# A helical minibinder against a nucleotidyl transferase domain protein

The surface covered by the binder ran across several helices of the target and onto neighbouring strands and loops, including the end of the chain. It mixed aromatic and aliphatic side chains with arginines, acidic groups and exposed backbone. The target was a polymerase nucleotidyl transferase domain-containing protein, and the binder was a 79-residue miniprotein that met it with two helices.

Target sequence: MLPRERLRREAEGLISRFLERIRHLRPRCVVLFGSYARGDFTEGSDLDLCVVARELPEDELARRTLSGYCIPKVRAVGFFPDEFMKFLRERRFFVYDIVSEGIPVYDDGFFEKAREVYSECLEKFGIVREPQGWRVDG

Starting binder sequence: SREAERQRKLRAARASLAHFKKQNADFGKQITKIVRKIEAGGQATPPQALKLGILQYEFRGSARAIGFFKQRIAKLEAQ

This is the structural model for those sequences.
């Protein structure tokens, strides 16, 4: 209990520092996901952040991993806005997990729109989230 | 009617199955490619390790989707 409260406070500080580090990228959204978003984080958990921005590198490896913006404990992933929407429509479950569990720490309206697209895709394709993964229901 | 709806569902499920089979195969090819690069360099760089992890996650997700659509098709065909 006490360690988890300390980890949450530390995470809030890390998020603030990360947001300042990437501000020049003019992100459309920055989204907390993974164990910290679900609330099941532990001492060894990384702080997972997703950045959607136009100003990311053209090189896919550099964009996807945001390695130039590393802060200890922060694991960041990056997408172009059109790329993120394309992956949603392609039913790429990595981005589905981000949208379904993600908590925006910054959003200019992009993530709100992404959740609408995600919901439309779930309904259209009959996809349901379960604790173990994704199921087709109907 | 009921048969027309069943056929519509079958067509949609078969299209989704084909989609995820292609996606799964593409992830597998990308995994093979990055693993070969890692082996050539002796060990994974941090970006390579993260990219591989994402690819493996997507590979498993698409494989699970294949299984779900196979089951759905089988149920619809049994009606």

All structures and changes in binding described here were computed, not measured. Each variant carried one replacement in the binder and was compared with the incumbent, the best design up to that point.

## 1. P to Y at position 47

The predicted affinity conferred by P to Y at position 47 trailed far behind that of the starting design. The proline, early in the second helix, had rested against target L61, T65 and S67. Tyrosine hydrogen-bonded to the backbone of target A62 but left S67, while binder L50 lost target R75 and binder K51 lost its salt bridge to target E60. The large ring probably disturbed the seating of the helix.

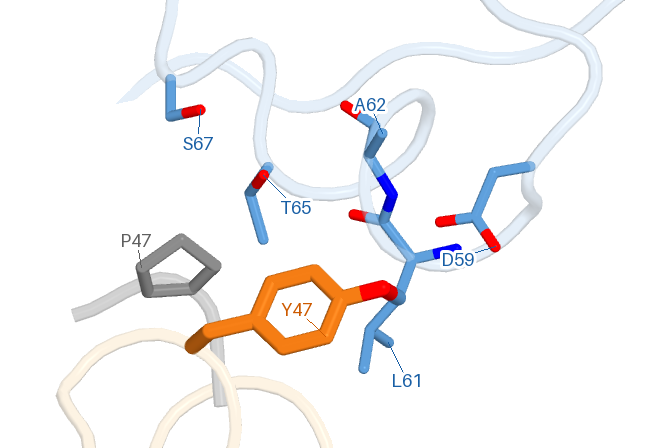
P to Y at position 47, with the old side chain gray, the new one orange, and target D59, L61, A62, T65 and S67 blue. Here and below, any dashes link polar atoms that lie close in one sampled model; the description keeps to bonds found in a majority of the models.

## 2. P to V at position 47

With P to V at position 47, modelled binding was far weaker than the incumbent's. The binder could not be placed reliably, so no new contacts could explain the loss. Valine's branching next to the backbone may have suited this turn of the helix less well than proline's ring.

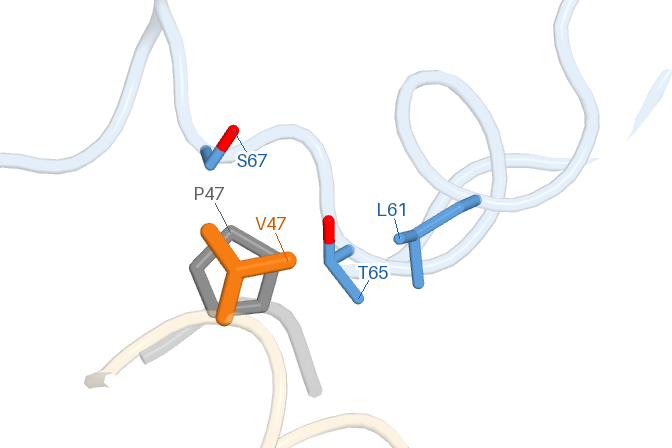
P to V at position 47, with target L61, T65 and S67.

## 3. F to R at position 27

Essentially no effect on affinity was expected from F to R at position 27. The phenylalanine, in the first helix, had lain against target R92, and the replacement brought two positive charges close together. Arginines can stack their flat ends despite the repulsion, which may explain the tolerance. F27 was retained.

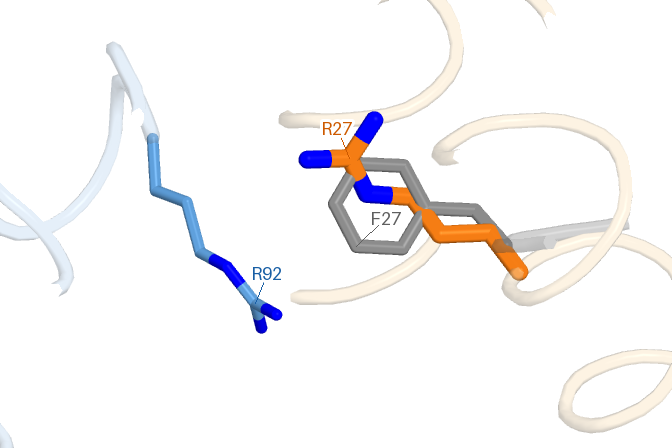
F to R at position 27, beside target R92.

## 4. P to S at position 47

With P to S at position 47, recognition of the target was predicted to deteriorate. Serine still touched target L61 and T65 and formed hydrogen bonds to T65 and S67, yet these did not make up for the proline. Since aromatic, branched and small polar replacements had all fallen short, proline's compact shape or backbone restraint seemed to matter.

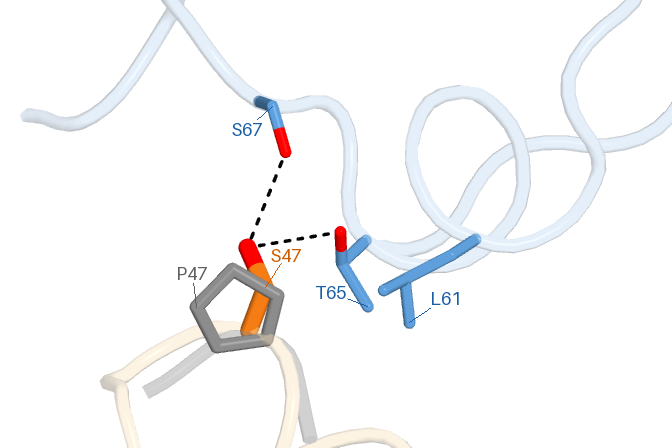
P to S at position 47, near target L61, T65 and S67.

## 5. F to A at position 27

The variant bearing F to A at position 27 was predicted to associate far less readily than the incumbent. Alanine made no lasting contact with the target, and although binder Q23 now leaned on target R92, it did not compensate. Given that arginine had been tolerated, the position appeared to need a side chain large enough to reach R92.

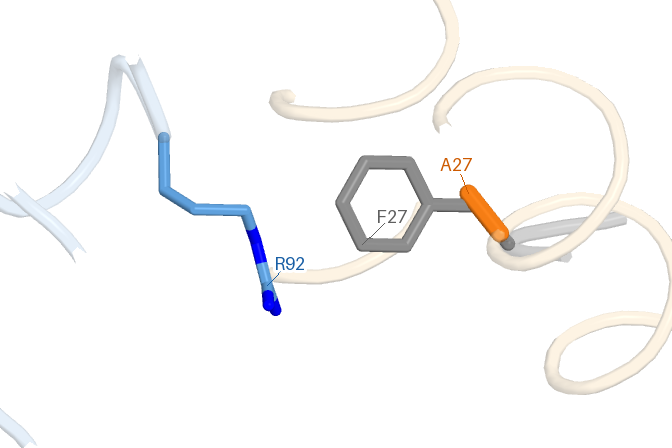
F to A at position 27, beside target R92.

## 6. E to D at position 58

The computed affinity conferred by E to D at position 58 exceeded that of the incumbent. Glutamate, midway along the second helix, had lain against target R92 and F94. Aspartate, shorter by one methylene, hydrogen-bonded to the backbone of target F93 and F94. The charge was unchanged, so the gain probably came from placing the carboxylate where backbone amides could meet it. This variant became the incumbent.

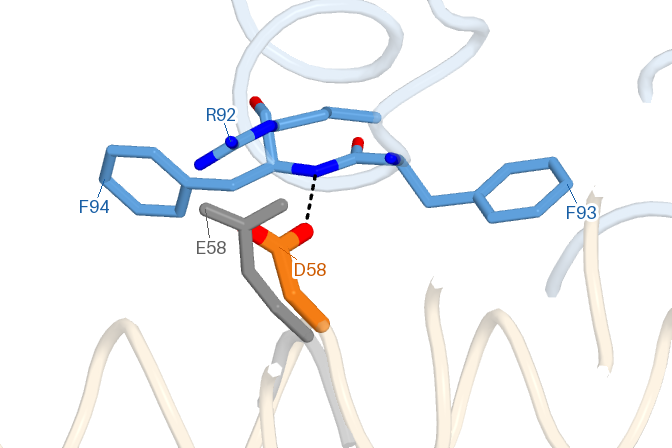
E to D at position 58, with target R92, F93 and F94.

## 7. Y to I at position 57

For Y to I at position 57, predicted binding was much weaker than the incumbent's. Tyrosine had covered target F93 and F94 and hydrogen-bonded to target D97, whereas isoleucine reached only F94. Elsewhere, binder D58 gained contact with target R92, and binder R72 lost its bond to the backbone of target D137. Ring and hydroxyl were removed together, so their contributions could not be separated.

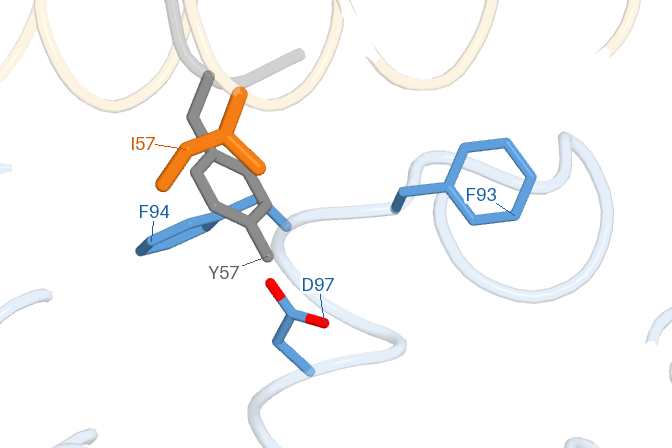
Y to I at position 57, with target F93, F94 and D97.

## 8. L to F at position 50

The expected effect on affinity of L to F at position 50 was strongly detrimental. Leucine had fitted against target T65 and R75, and phenylalanine kept both while extending to target V77. The contacts alone did not explain the loss, though a broad, rigid ring may have fitted the space poorly.

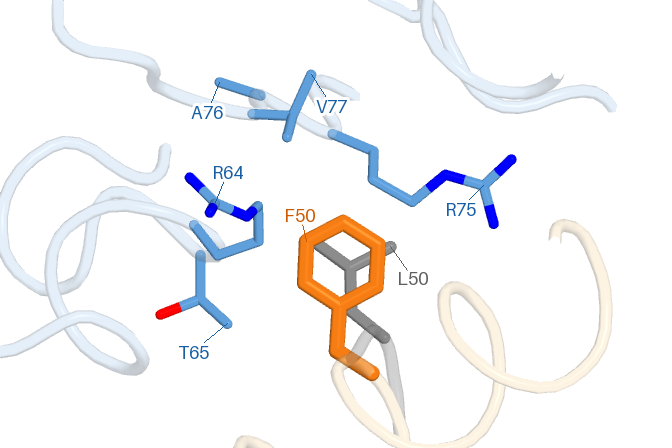
L to F at position 50, among target R64, T65, R75, A76 and V77.

## 9. K to N at position 51

After K to N at position 51, recognition was predicted to continue essentially unaltered. Lysine had formed a salt bridge with target E60 and touched target L61, while asparagine kept only the L61 contact. The ion pair therefore seemed to contribute little, as is common where water competes for charged groups. The replacement was not carried forward.

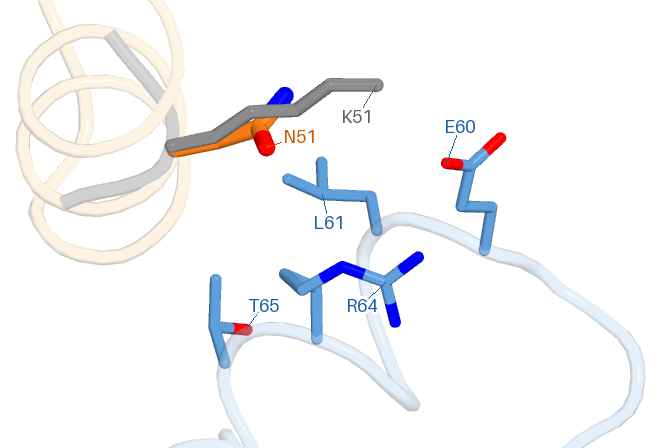
K to N at position 51, with target E60, L61, R64 and T65.

## 10. I to R at position 54

With I to R at position 54, the binder was expected to associate much less readily than the incumbent. Isoleucine had sat against target R64 and F94 in the middle of the interface. No dependable arrangement of the complex emerged with arginine. A long, positive side chain was plausibly ill suited to a snug site beside another arginine.

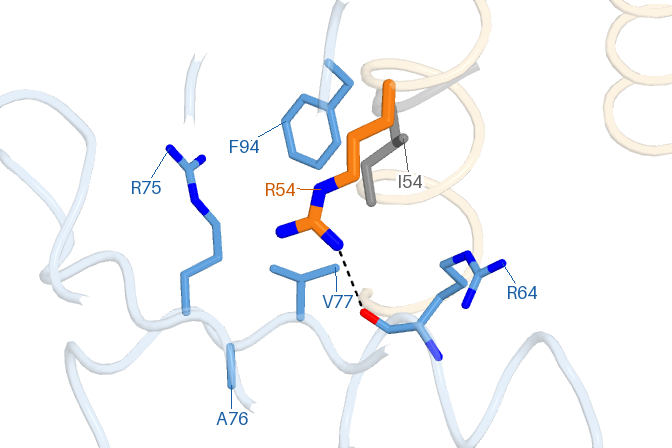
I to R at position 54, with target R64, R75, A76, V77 and F94.

## 11. K to F at position 51

The modelled affinity conferred by K to F at position 51 surpassed that of the incumbent. Phenylalanine gave up the salt bridge and lay across target E60, L61 and R64. The carbon stems of the two charged residues, together with the leucine, apparently offered a useful nonpolar surface. Although binder A65 lost touch with target F93, and binder F68 with target W134, this variant became the incumbent, carrying both F51 and D58.

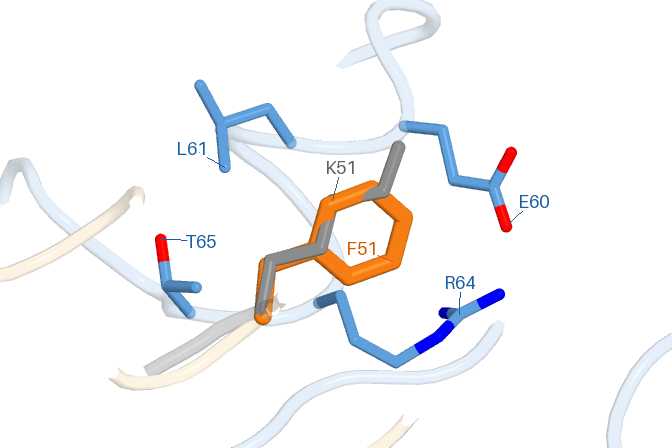
K to F at position 51, with target E60, L61, R64 and T65.

## 12. R to L at position 72

For R to L at position 72, computed binding was on par with the incumbent's. Arginine, late in the second helix, had hydrogen-bonded to the backbone of target D137. Leucine instead touched the terminal G138, and binder A65 regained target F93. The end of the target chain seemed to accept either kind of contact, and R72 stayed.

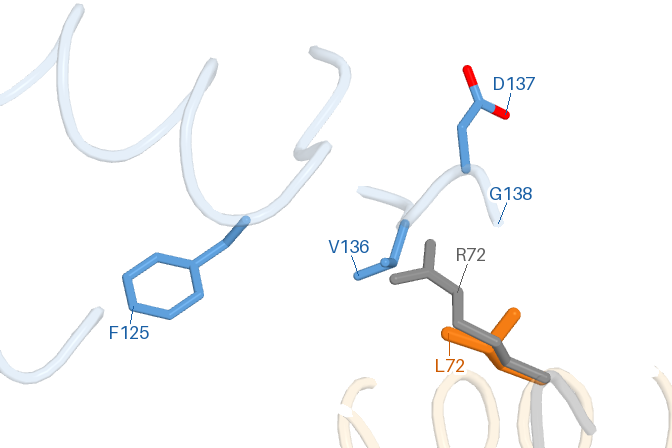
R to L at position 72, with target F125, V136, D137 and G138.

## 13. F to L at position 51

No appreciable effect on affinity was expected from F to L at position 51. Leucine kept the ring's contacts with target L61 and R64 but not E60, while binder R72 came to touch target V136. An aromatic ring thus appeared unnecessary for covering this patch. The incumbent kept F51.

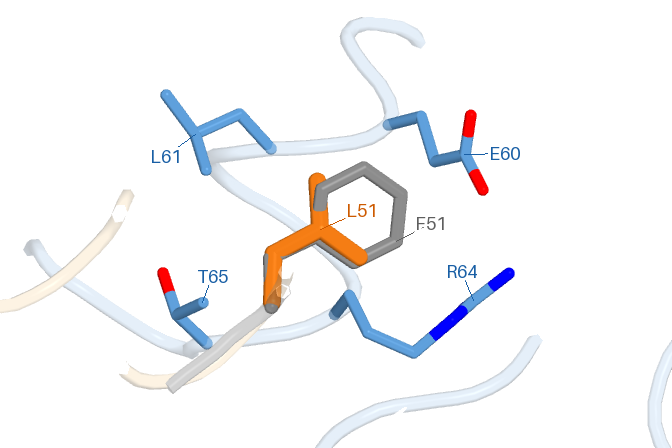
F to L at position 51, near target E60, L61, R64 and T65.

## 14. F to M at position 51

With F to M at position 51, recognition was predicted to remain much the same. Methionine spanned target E60, L61 and R64 as phenylalanine had, although binder D58 no longer rested against target F94. The similar standing of phenylalanine, leucine and methionine suggested that nonpolar bulk counted for more than exact shape. F51 again remained.

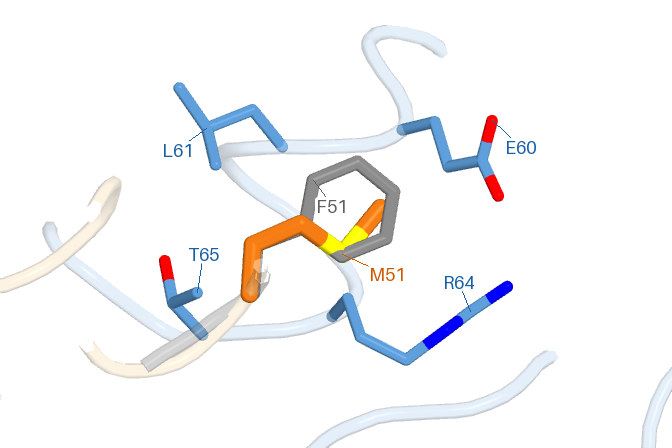
F to M at position 51, near target E60, L61, R64 and T65.

## 15. F to L at position 69

The variant bearing F to L at position 69 was predicted to associate more readily than the incumbent. Both side chains touched target V136, and the differences lay elsewhere. Binder S16 gained a hydrogen bond to the backbone of target G138, and binder H19 and F20 settled against target R91 and V136, respectively. Binder D58 and F68 lost their respective packing against target F94 and V136. The smaller residue may have let the first helix approach more closely. L69 joined F51 and D58 in the new incumbent.

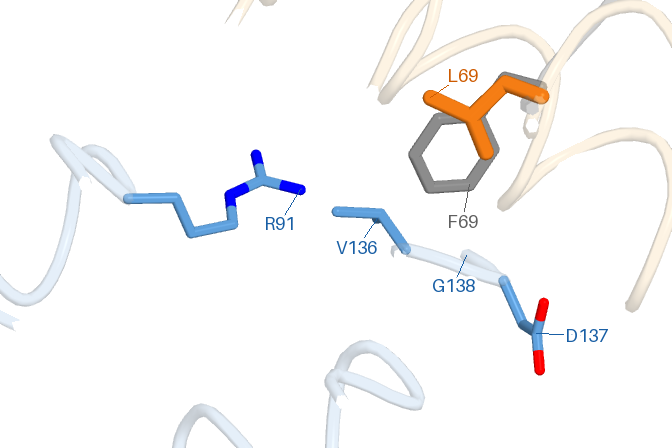
F to L at position 69, with target R91, V136, D137 and G138.

## 16. H to K at position 19

The predicted affinity conferred by H to K at position 19 roughly equalled that of the incumbent. Histidine, in the first helix, had lain against target E90 and R91 and hydrogen-bonded to the E90 backbone. Lysine merely grazed R91, and a salt bridge between binder D58 and target R92 also disappeared. The contacts did not explain why these losses cost so little. H19 was retained.

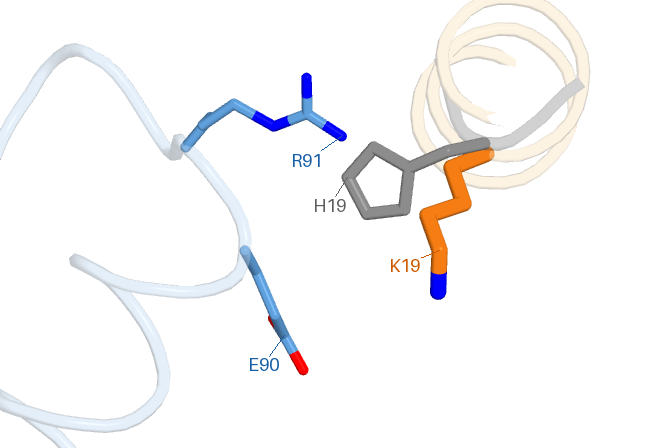
H to K at position 19, beside target E90 and R91.

## 17. F to Y at position 20

For F to Y at position 20, modelled binding was comparable to the incumbent's. Either ring reached from the first helix to target R91, F93 and V136. The added hydroxyl found no hydrogen-bonding partner on the target and seemed to be accommodated without benefit, so F20 stayed.

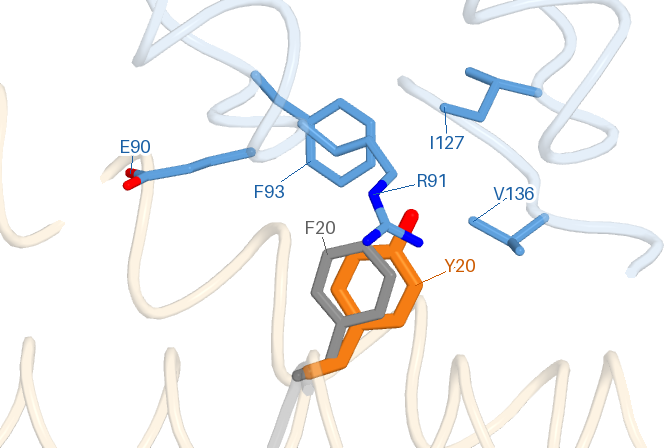
F to Y at position 20, among target E90, R91, F93, I127 and V136.

## The resulting design and the target's preferences

The best design overall was variant 15, which combined K to F at position 51, E to D at position 58 and F to L at position 69. Its predicted binding was far better than that of the starting design, and its interface was modelled with confidence.

Final binder sequence: SREAERQRKLRAARASLAHFKKQNADFGKQITKIVRKIEAGGQATPPQALFLGILQYDFRGSARAIGFLKQRIAKLEAQ

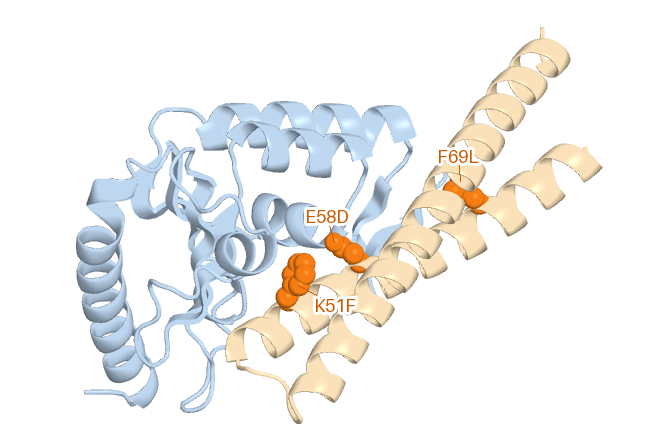
The whole final complex, with the target pale blue, the binder pale orange and the side chains that differ from the start as orange spheres.

The predictions favored an interface carried largely by the binder's second helix. They preferred proline at position 47 against target L61, T65 and S67, leucine at 50 against target T65 and R75, and isoleucine at 54 against target R64 and F94. Tyrosine at 57 supplied both a ring for target F93 and F94 and a hydroxyl for target D97. At 58, the short aspartate met the target backbone and, in the final design, paired with target R92. Position 51 was best served by a sizeable nonpolar side chain, whether phenylalanine, leucine or methionine, and position 69 by leucine over phenylalanine beside target V136.

On the binder's first helix, the predictions favored a residue at 27 long enough to reach target R92, and they accepted lysine at 19 and tyrosine at 20. Leucine at 72, near the binder's far end, was likewise tolerated. The changes they disfavored were replacing P47, enlarging L50 to a ring, putting arginine at 54, trading Y57 for isoleucine and trimming F27 to alanine. Across this surface, the fit of a side chain appeared to matter more than whether it added a contact.